# Fitting a minibinder to a helical face of isobutyryl-CoA dehydrogenase

The site on mitochondrial isobutyryl-CoA dehydrogenase posed a mixed chemical problem. Its helices placed valines, leucines and glycines beside charged side chains, so a binder had to cover nonpolar surface without cutting unpaired charges off from water. All structures and outcomes described here were computed, and none was measured.

Target sequence: MKNDHRVAVVGREVPAANLIGVENGGFIPLMENFNHERLVISVGAARGARRCYSLALQHALKRKTFGKRLIDHQVIRYKLAEMARMVESLWAEVEHVGLQFKERVSDRRMGEDCAILKVNASKAFEFCAREAVQIFGGAGVTREGQGRYVERLYRSVRLSAIPGGSEEILLDLTMRMVAAKARS

Starting minibinder, 67 residues: MYDLDGMSPESLLRLAVKVFVSNFGKDNGITEEKQEKLIEEILEEVTPKNSTVEILYVMYDKMFDLI

Predicted structure:
């Protein structure tokens, strides 16, 4: 089928996902290569989102404004709770999709789940990064070093992996797959 | 330059980690010395028997500690 990508690592951009996936499954068809790329990006976003949440939580536990800790303010607790919800849901989804790769679940199912995972991971990371920066700057005091770190973190995930498709394209593809199943 | 079919699982993992770290270092201005240290730190924690997700966790966590 598409065998040429399995044998070349010379002077071309060889996605790290292709190299890592070889040992988990042997021959990987072209469709599975896109799934690996989406998994790689999604795990990066998930780890980044968790780091944003952890830093924001640590900051909110230590920083005081108006006579009490940031975490003692309802708005801050709400922001942290939304971040935690996304981080924990995303972790469970990453583990589920990772198990599907290990168990060699069908290519079509993997495509659907990887597309959904990438969209969820991207949205969670964007939300967690944005909210963490706001928490660092909350109530008139800013820890600018952590805000700059979060910006570098967000940039590094986008730059360190080959993009696996835009959110709009992935959402549309997912719903077309659902619609195709329902017609039968 | 690499013939993937002739490489051991350990050599393939090292190559994958090296490529990932090299792209990260290029994008973030990390010296070759620091990249080599990062590669070895990652390989101390993962082997070819680890799952893809486990390997990615280690790589991303180590890279994030560096930026």
């Amino acid at each position: 089928m598409k065998n040429d990508h399995r044998v070349a690592v010379v002077g071309r951009e060889v996605p790290a996902a292709n190299l890592i996936g070889v040992e988990n499954g042997g021959f990987i068809p072209l469709m599975e290569n896109f799934n690996h790329e989406r998994l790689v990006i999604s795990v990066g976003a998930a780890r980044g989102a968790r780091r944003c949440y952890s830093l924001a939580l640590q900051h909110a536990l230590k920083r005081k404004t108006f006579g009490k800790r940031l975490i003692d303010h309802q708005v801050i607790r709400y922001k942290l709770a939304e971040m935690a919800r996304m981080v924990e849901s995303l972790w469970a989804e990453v583990e589920h999709v990772g198990l599907q790769f290990k168990e060699r679940v069908s290519d079509r199912r993997m495509g659907e789940d990887c597309a959904i995972l990438k969209v969820n991971a991207s949205k969670a990371f964007e939300f967690c990064a944005r909210e963490a920066v706001q928490i660092f700057g909350g109530a008139g005091v800013t820890r600018e070093g952590q805000g700059r770190y979060v910006e570098r973190l967000y940039r590094s995930v986008r730059l360190s992996a080959i993009p696996g498709g835009s959110e709009e394209i992935l959402l549309d593809l997912t719903m077309r797959m659902v619609a195709a199943k329902a017609r039968s | 330059m690499y013939d993937l079919d002739g490489m051991s699982p350990e050599s393939l993992l090292r190559l994958a980690v090296k490529v990932f770290v090299s792209n990260f270092g290029k994008d973030n201005g990390i010296t070759e010395e620091k990249q080599e240290k990062l590669i070895e730190e990652i390989l101390e924690e993962v082997t070819p028997k680890n799952s893809t997700v486990e390997i990615l966790y280690v790589m991303y966590d180590k890279m994030f500690d560096l930026i």

In the starting model, the binder's third helix lay along target V40, V43, G44, R47 and R51, while its first helix made scattered contacts. Each variant was built on the running best, initially the starting design, and compared with it.

## The middle of helix 3 and neighbouring helix 1

The predicted effect of Y60D on binding was strongly unfavorable. Binder Y60 had rested against target V43, G44 and R47 and hydrogen-bonded to the backbone of V40. With aspartate, the binder could not be placed reliably. A short carboxylate probably could neither cover that surface nor tolerate burial there.

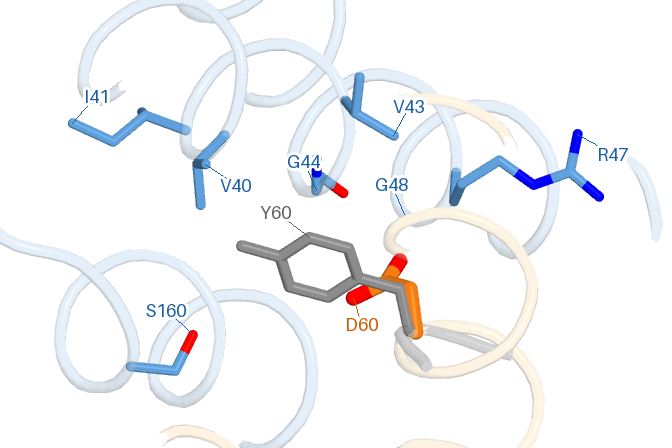
Y60D overlaid on the earlier pose, with the old side chain gray, the new one orange and target residues, including V40, G44 and R47, blue. Only one of the repeated predictions is pictured each time, with dashes for its possible hydrogen bonds; the text follows the consensus of the predictions, so the two can differ.

For the V19F variant, expected binding was on par with the running best's, and the mutation was not kept. In helix 1, valine had touched target L19, whereas phenylalanine met target L170 and L171 in a shifted pose. The binder's N-terminal loop also gained contacts with target T174, M177 and K181, so new contacts alone did not guarantee improvement.

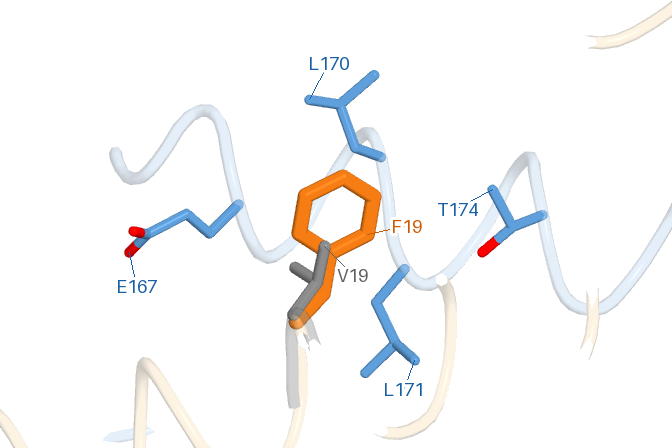
V19F near target L170 and L171, with the old binder overlaid on the new pose.

Y60N sent predicted binding sharply downward. The tyrosine's packing and backbone hydrogen bond gave way to an uncertain binding mode. Because asparagine is neutral, charge alone seemed unlikely to explain this position's sensitivity, which pointed toward the missing ring.

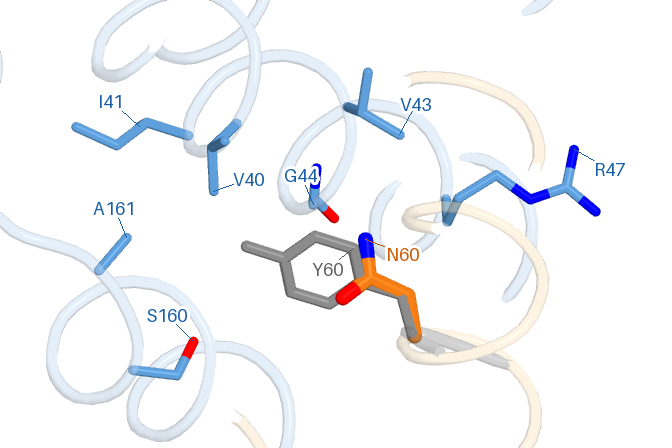
Y60N overlaid on the earlier pose, beside target V40, V43, G44 and R47.

With Y60E applied, binding was presumably much reduced, and again no dependable pose emerged. Glutamate reaches farther than aspartate, but it offered no flat face to lay over target G44, where the lack of a side chain leaves the backbone exposed.

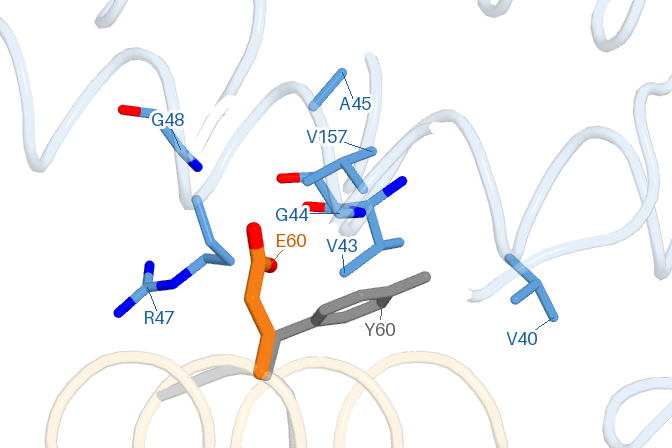
Y60E placed on the earlier pose, near target V43, G44 and R47.

M59E had a strongly unfavorable computed effect on binding. This helix 3 methionine had only grazed target I20, so its contacts did not explain why the variant lacked a credible pose. One possibility was that it supported the binder's own fold.

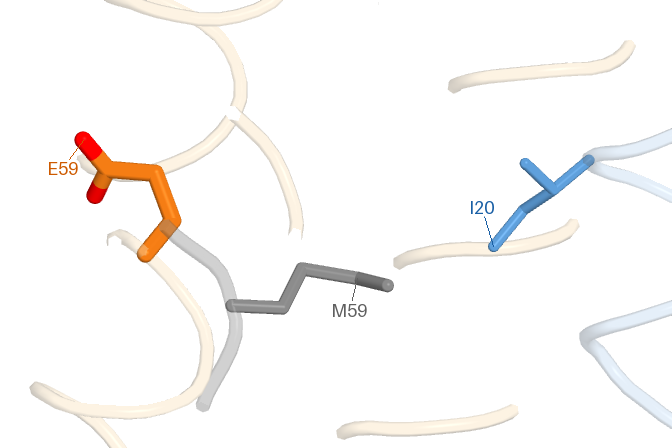
M59E overlaid on the earlier pose, with target I20.

## The start of helices 3 and 1

For the T52E variant, binding was expected to be stronger than the running best's. Early in helix 3, threonine had brushed target I20 and L39. Glutamate hydrogen-bonded to target H36 and packed against both H36 and M175, plausibly because it combined reach with an accepting group at its tip. The pose shifted, and binder V53 lost target L39. T52E was carried forward.

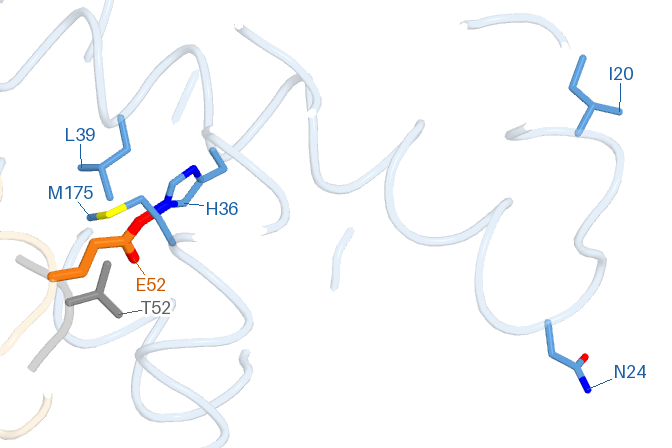
T52E among target I20, H36, L39 and M175.

P9K moved predicted binding in neither direction and was dropped. The helix 1 proline had leaned on target K181, while lysine found no lasting partner. That particular contact therefore appeared dispensable.

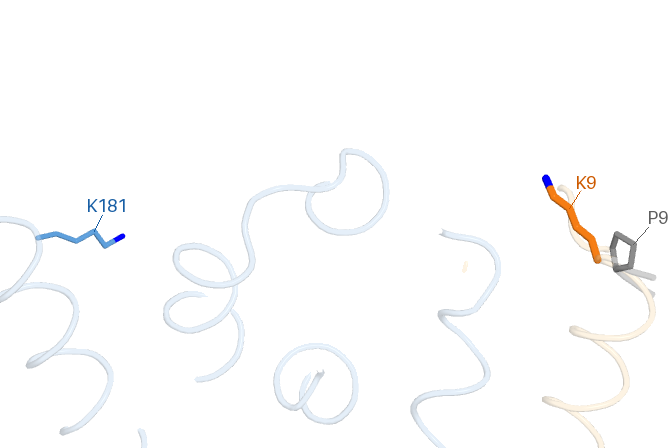
P9K beside target K181.

## Along the face of helix 3

With Y57A applied, binding was presumably enhanced. Tyrosine had contacted target V43, R47 and V94 and hydrogen-bonded to E95. Alanine kept target R47 and met W91, while binder V53 also reached W91 and binder N23 reached target E167. The smaller, helix-favoring residue may have let the surfaces settle together. Y57A joined T52E in the running best.

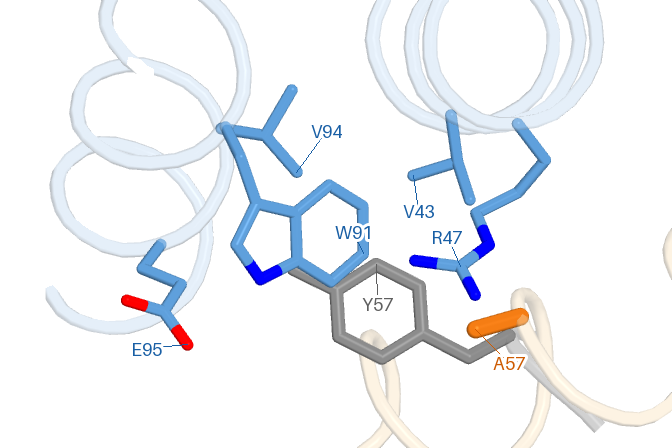
Y57A with target V43, R47, W91, V94 and E95.

The modelled effect of E52I on binding was unfavorable. Isoleucine traded the hydrogen bond to target H36 and the packing on H36 and M175 for contacts with I20, G21 and L39. The binder shifted, and its D5, M7 and P9 all lost target K181, suggesting that position 52 helped orient the whole binder.

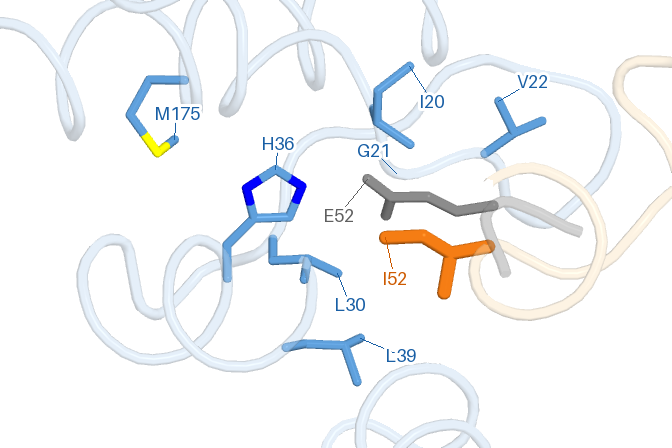
E52I among target I20, G21, H36, L39 and M175.

For the D61Y variant, expected binding was far weaker than the running best's. Binder D61 had formed a salt bridge with target R47 and a backbone hydrogen bond to R51. With tyrosine, no trustworthy pose remained. Lost charge, added bulk or both could have been responsible.

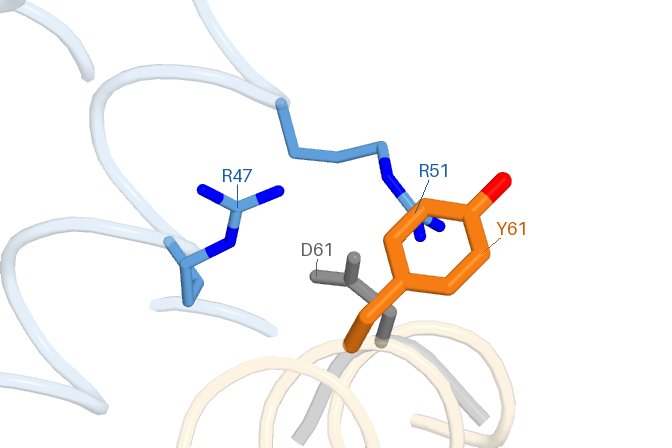
D61Y overlaid on the earlier pose, beside target R47 and R51.

F64E drove computed binding steeply downward. Late in helix 3, phenylalanine had nestled against target R47, G48, L153 and V157. Glutamate kept some packing and added a salt bridge to target R51 and a hydrogen bond to the G48 backbone, but lost V157. Binder D27 also lost its salt bridge to target R158. The new polar bonds apparently could not replace a buried ring.

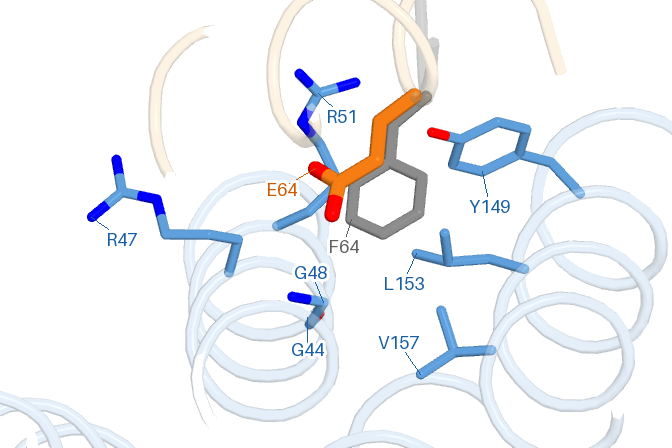
F64E surrounded by target R47, G48, R51, L153 and V157.

## The N-terminal loop

With M7F applied, binding was presumably reduced. Binder M7 had hydrogen-bonded through its backbone to target K181, whereas phenylalanine made no persistent contact. In the shifted pose, binder D5 and L12 lost target K181, and binder L15 lost target T174. The methionine side chain may have positioned the loop, even though its backbone made the bond.

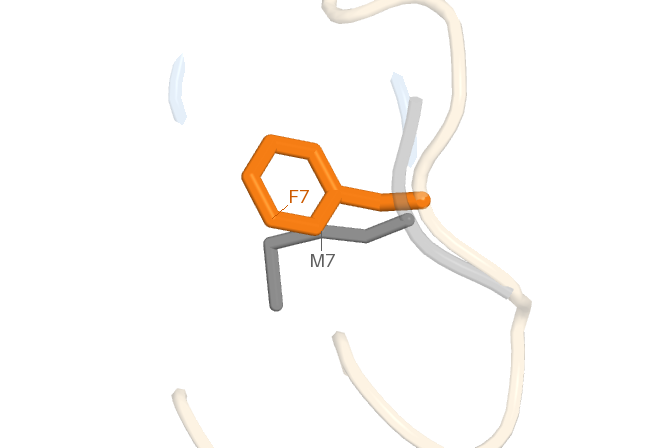
M7F, with the old binder overlaid on the new pose.

## Helix 3 from end to end

E52M had an unfavorable predicted effect on binding. Methionine retained packing on target H36 and M175 and added L39 and F101, but lost the H36 hydrogen bond. Binder N23 and D27 also parted from target E167 and R158, respectively. Extra nonpolar contact seemed a poor substitute for the carboxylate.

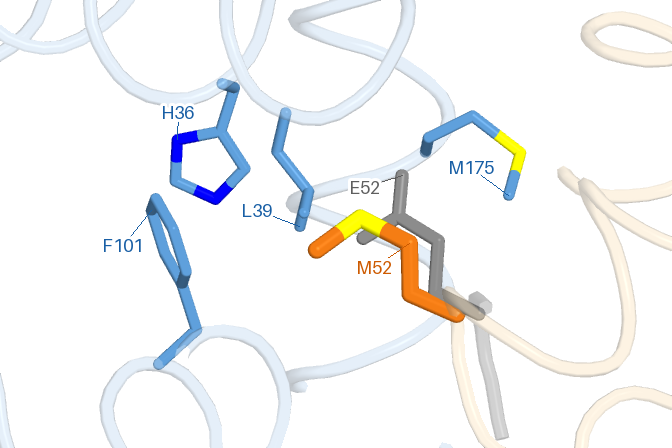
E52M with target H36, L39, F101 and M175.

For the D61G variant, binding was expected to be much weaker than the running best's. Glycine scarcely reached target R47, the salt bridge and the bond to target R51 disappeared, and binder A57 lost R47 too. Since both small and large replacements fared badly, the missing charge was the likeliest shared cause, although glycine may also have loosened the helix.

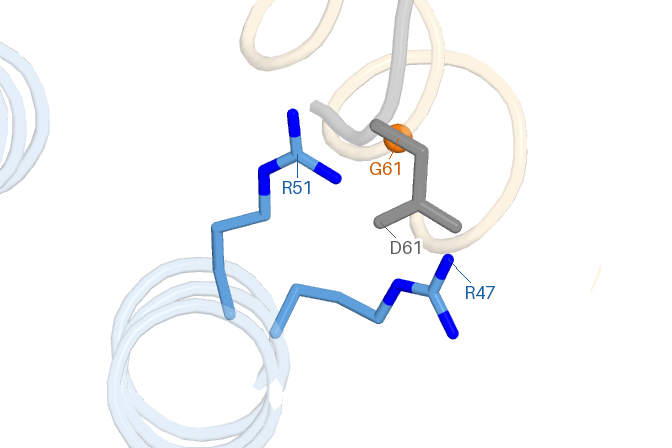
D61G beside target R47 and R51.

E52G turned predicted binding downward. Glycine gave up target H36 and M175 without finding another stable partner. The pose moved, and the binder's N-terminal loop lost contacts with target M177 and K181. Like isoleucine and methionine, glycine lacked the hydrogen bond to H36, strengthening the inference that this bond mattered.

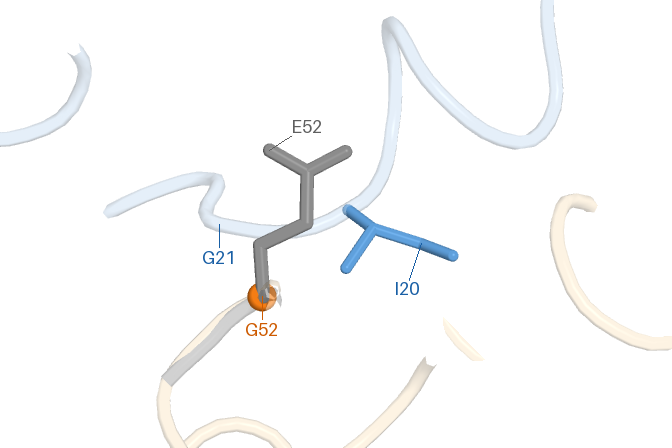
E52G near target I20 and G21, with the old binder overlaid on the new pose.

With Y60M applied, binding was presumably reduced. Methionine packed on target V40, G44 and R47, but lacked tyrosine's V43 contact and its hydrogen bond to the V40 backbone. Binder D27 also lost its salt bridge to target R158. The penalty was milder than for the polar replacements, suggesting that nonpolar bulk did part of the job, though those were made on the starting design.

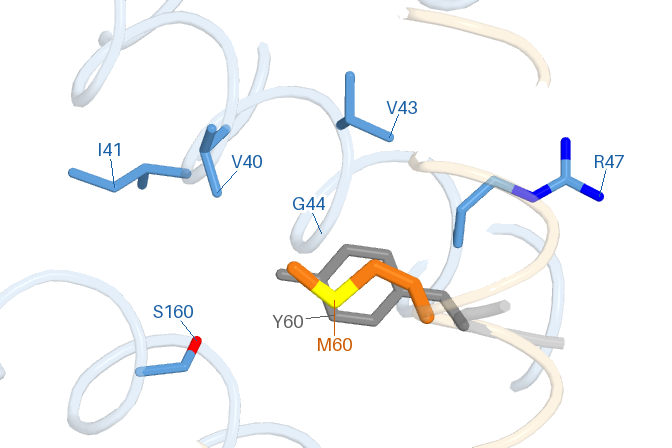
Y60M against target V40, V43, G44 and R47.

The computed effect of F64P on binding was strongly unfavorable. Proline held none of phenylalanine's packing, nor its backbone hydrogen bond to target Y149. Binder D61 lost its bond to target R51, and binder D27 its salt bridge to target R158. Besides removing the aromatic ring, proline probably distorted the helix, since it has no backbone amide hydrogen.

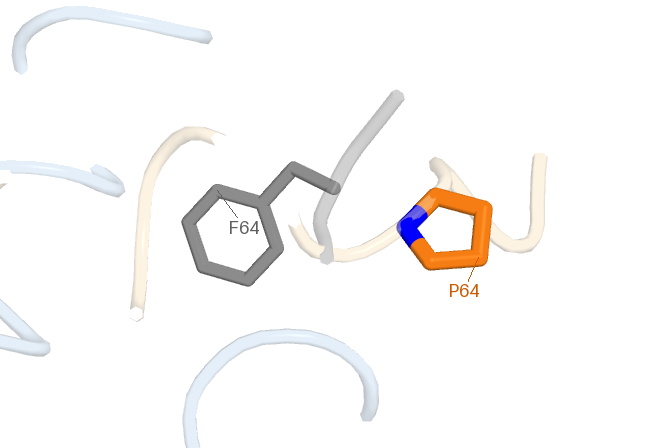
F64P, with the old binder overlaid on the new pose.

## The whole interface

The best design overall carried T52E/Y57A. Its predicted binding was far better than the starting design's, and its interface was modelled with confidence.

Final sequence: MYDLDGMSPESLLRLAVKVFVSNFGKDNGITEEKQEKLIEEILEEVTPKNSEVEILAVMYDKMFDLI

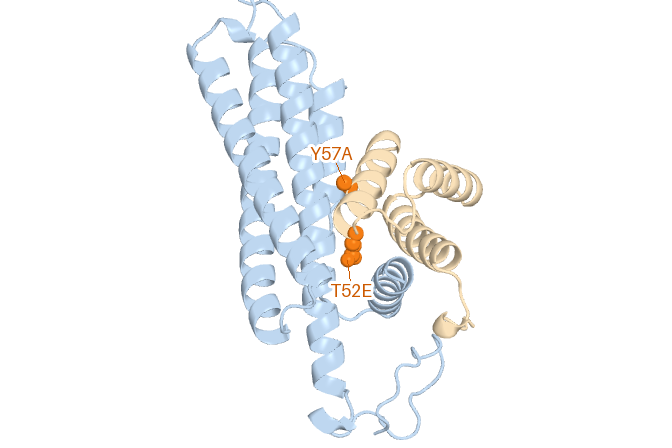
The final complex, with the target pale blue, the binder pale orange and the T52E/Y57A side chains as orange spheres.

The predictions favored a third helix with two aromatic anchors: tyrosine at binder position 60, covering target G44 and bonding to the V40 backbone, and phenylalanine at 64, against target G48, L153 and V157. They also favored acids where a partner lay within reach, with binder D61 meeting target R47 and binder E52 meeting target H36. At binder position 57, a small alanine was preferred to tyrosine.

In the final model, helix 1 and the N-terminal loop extended the interface along the target from E167 to K181. Binder positions 9 and 19 each tolerated the one substitution tried, while methionine was preferred to phenylalanine at 7 and, in helix 3, to glutamate at 59. The predictions argued against polar replacements for the aromatic anchors, even beside arginines, against exchanging E52 or D61 for uncharged residues, and against glycine or proline at the helix 3 positions where they were tried.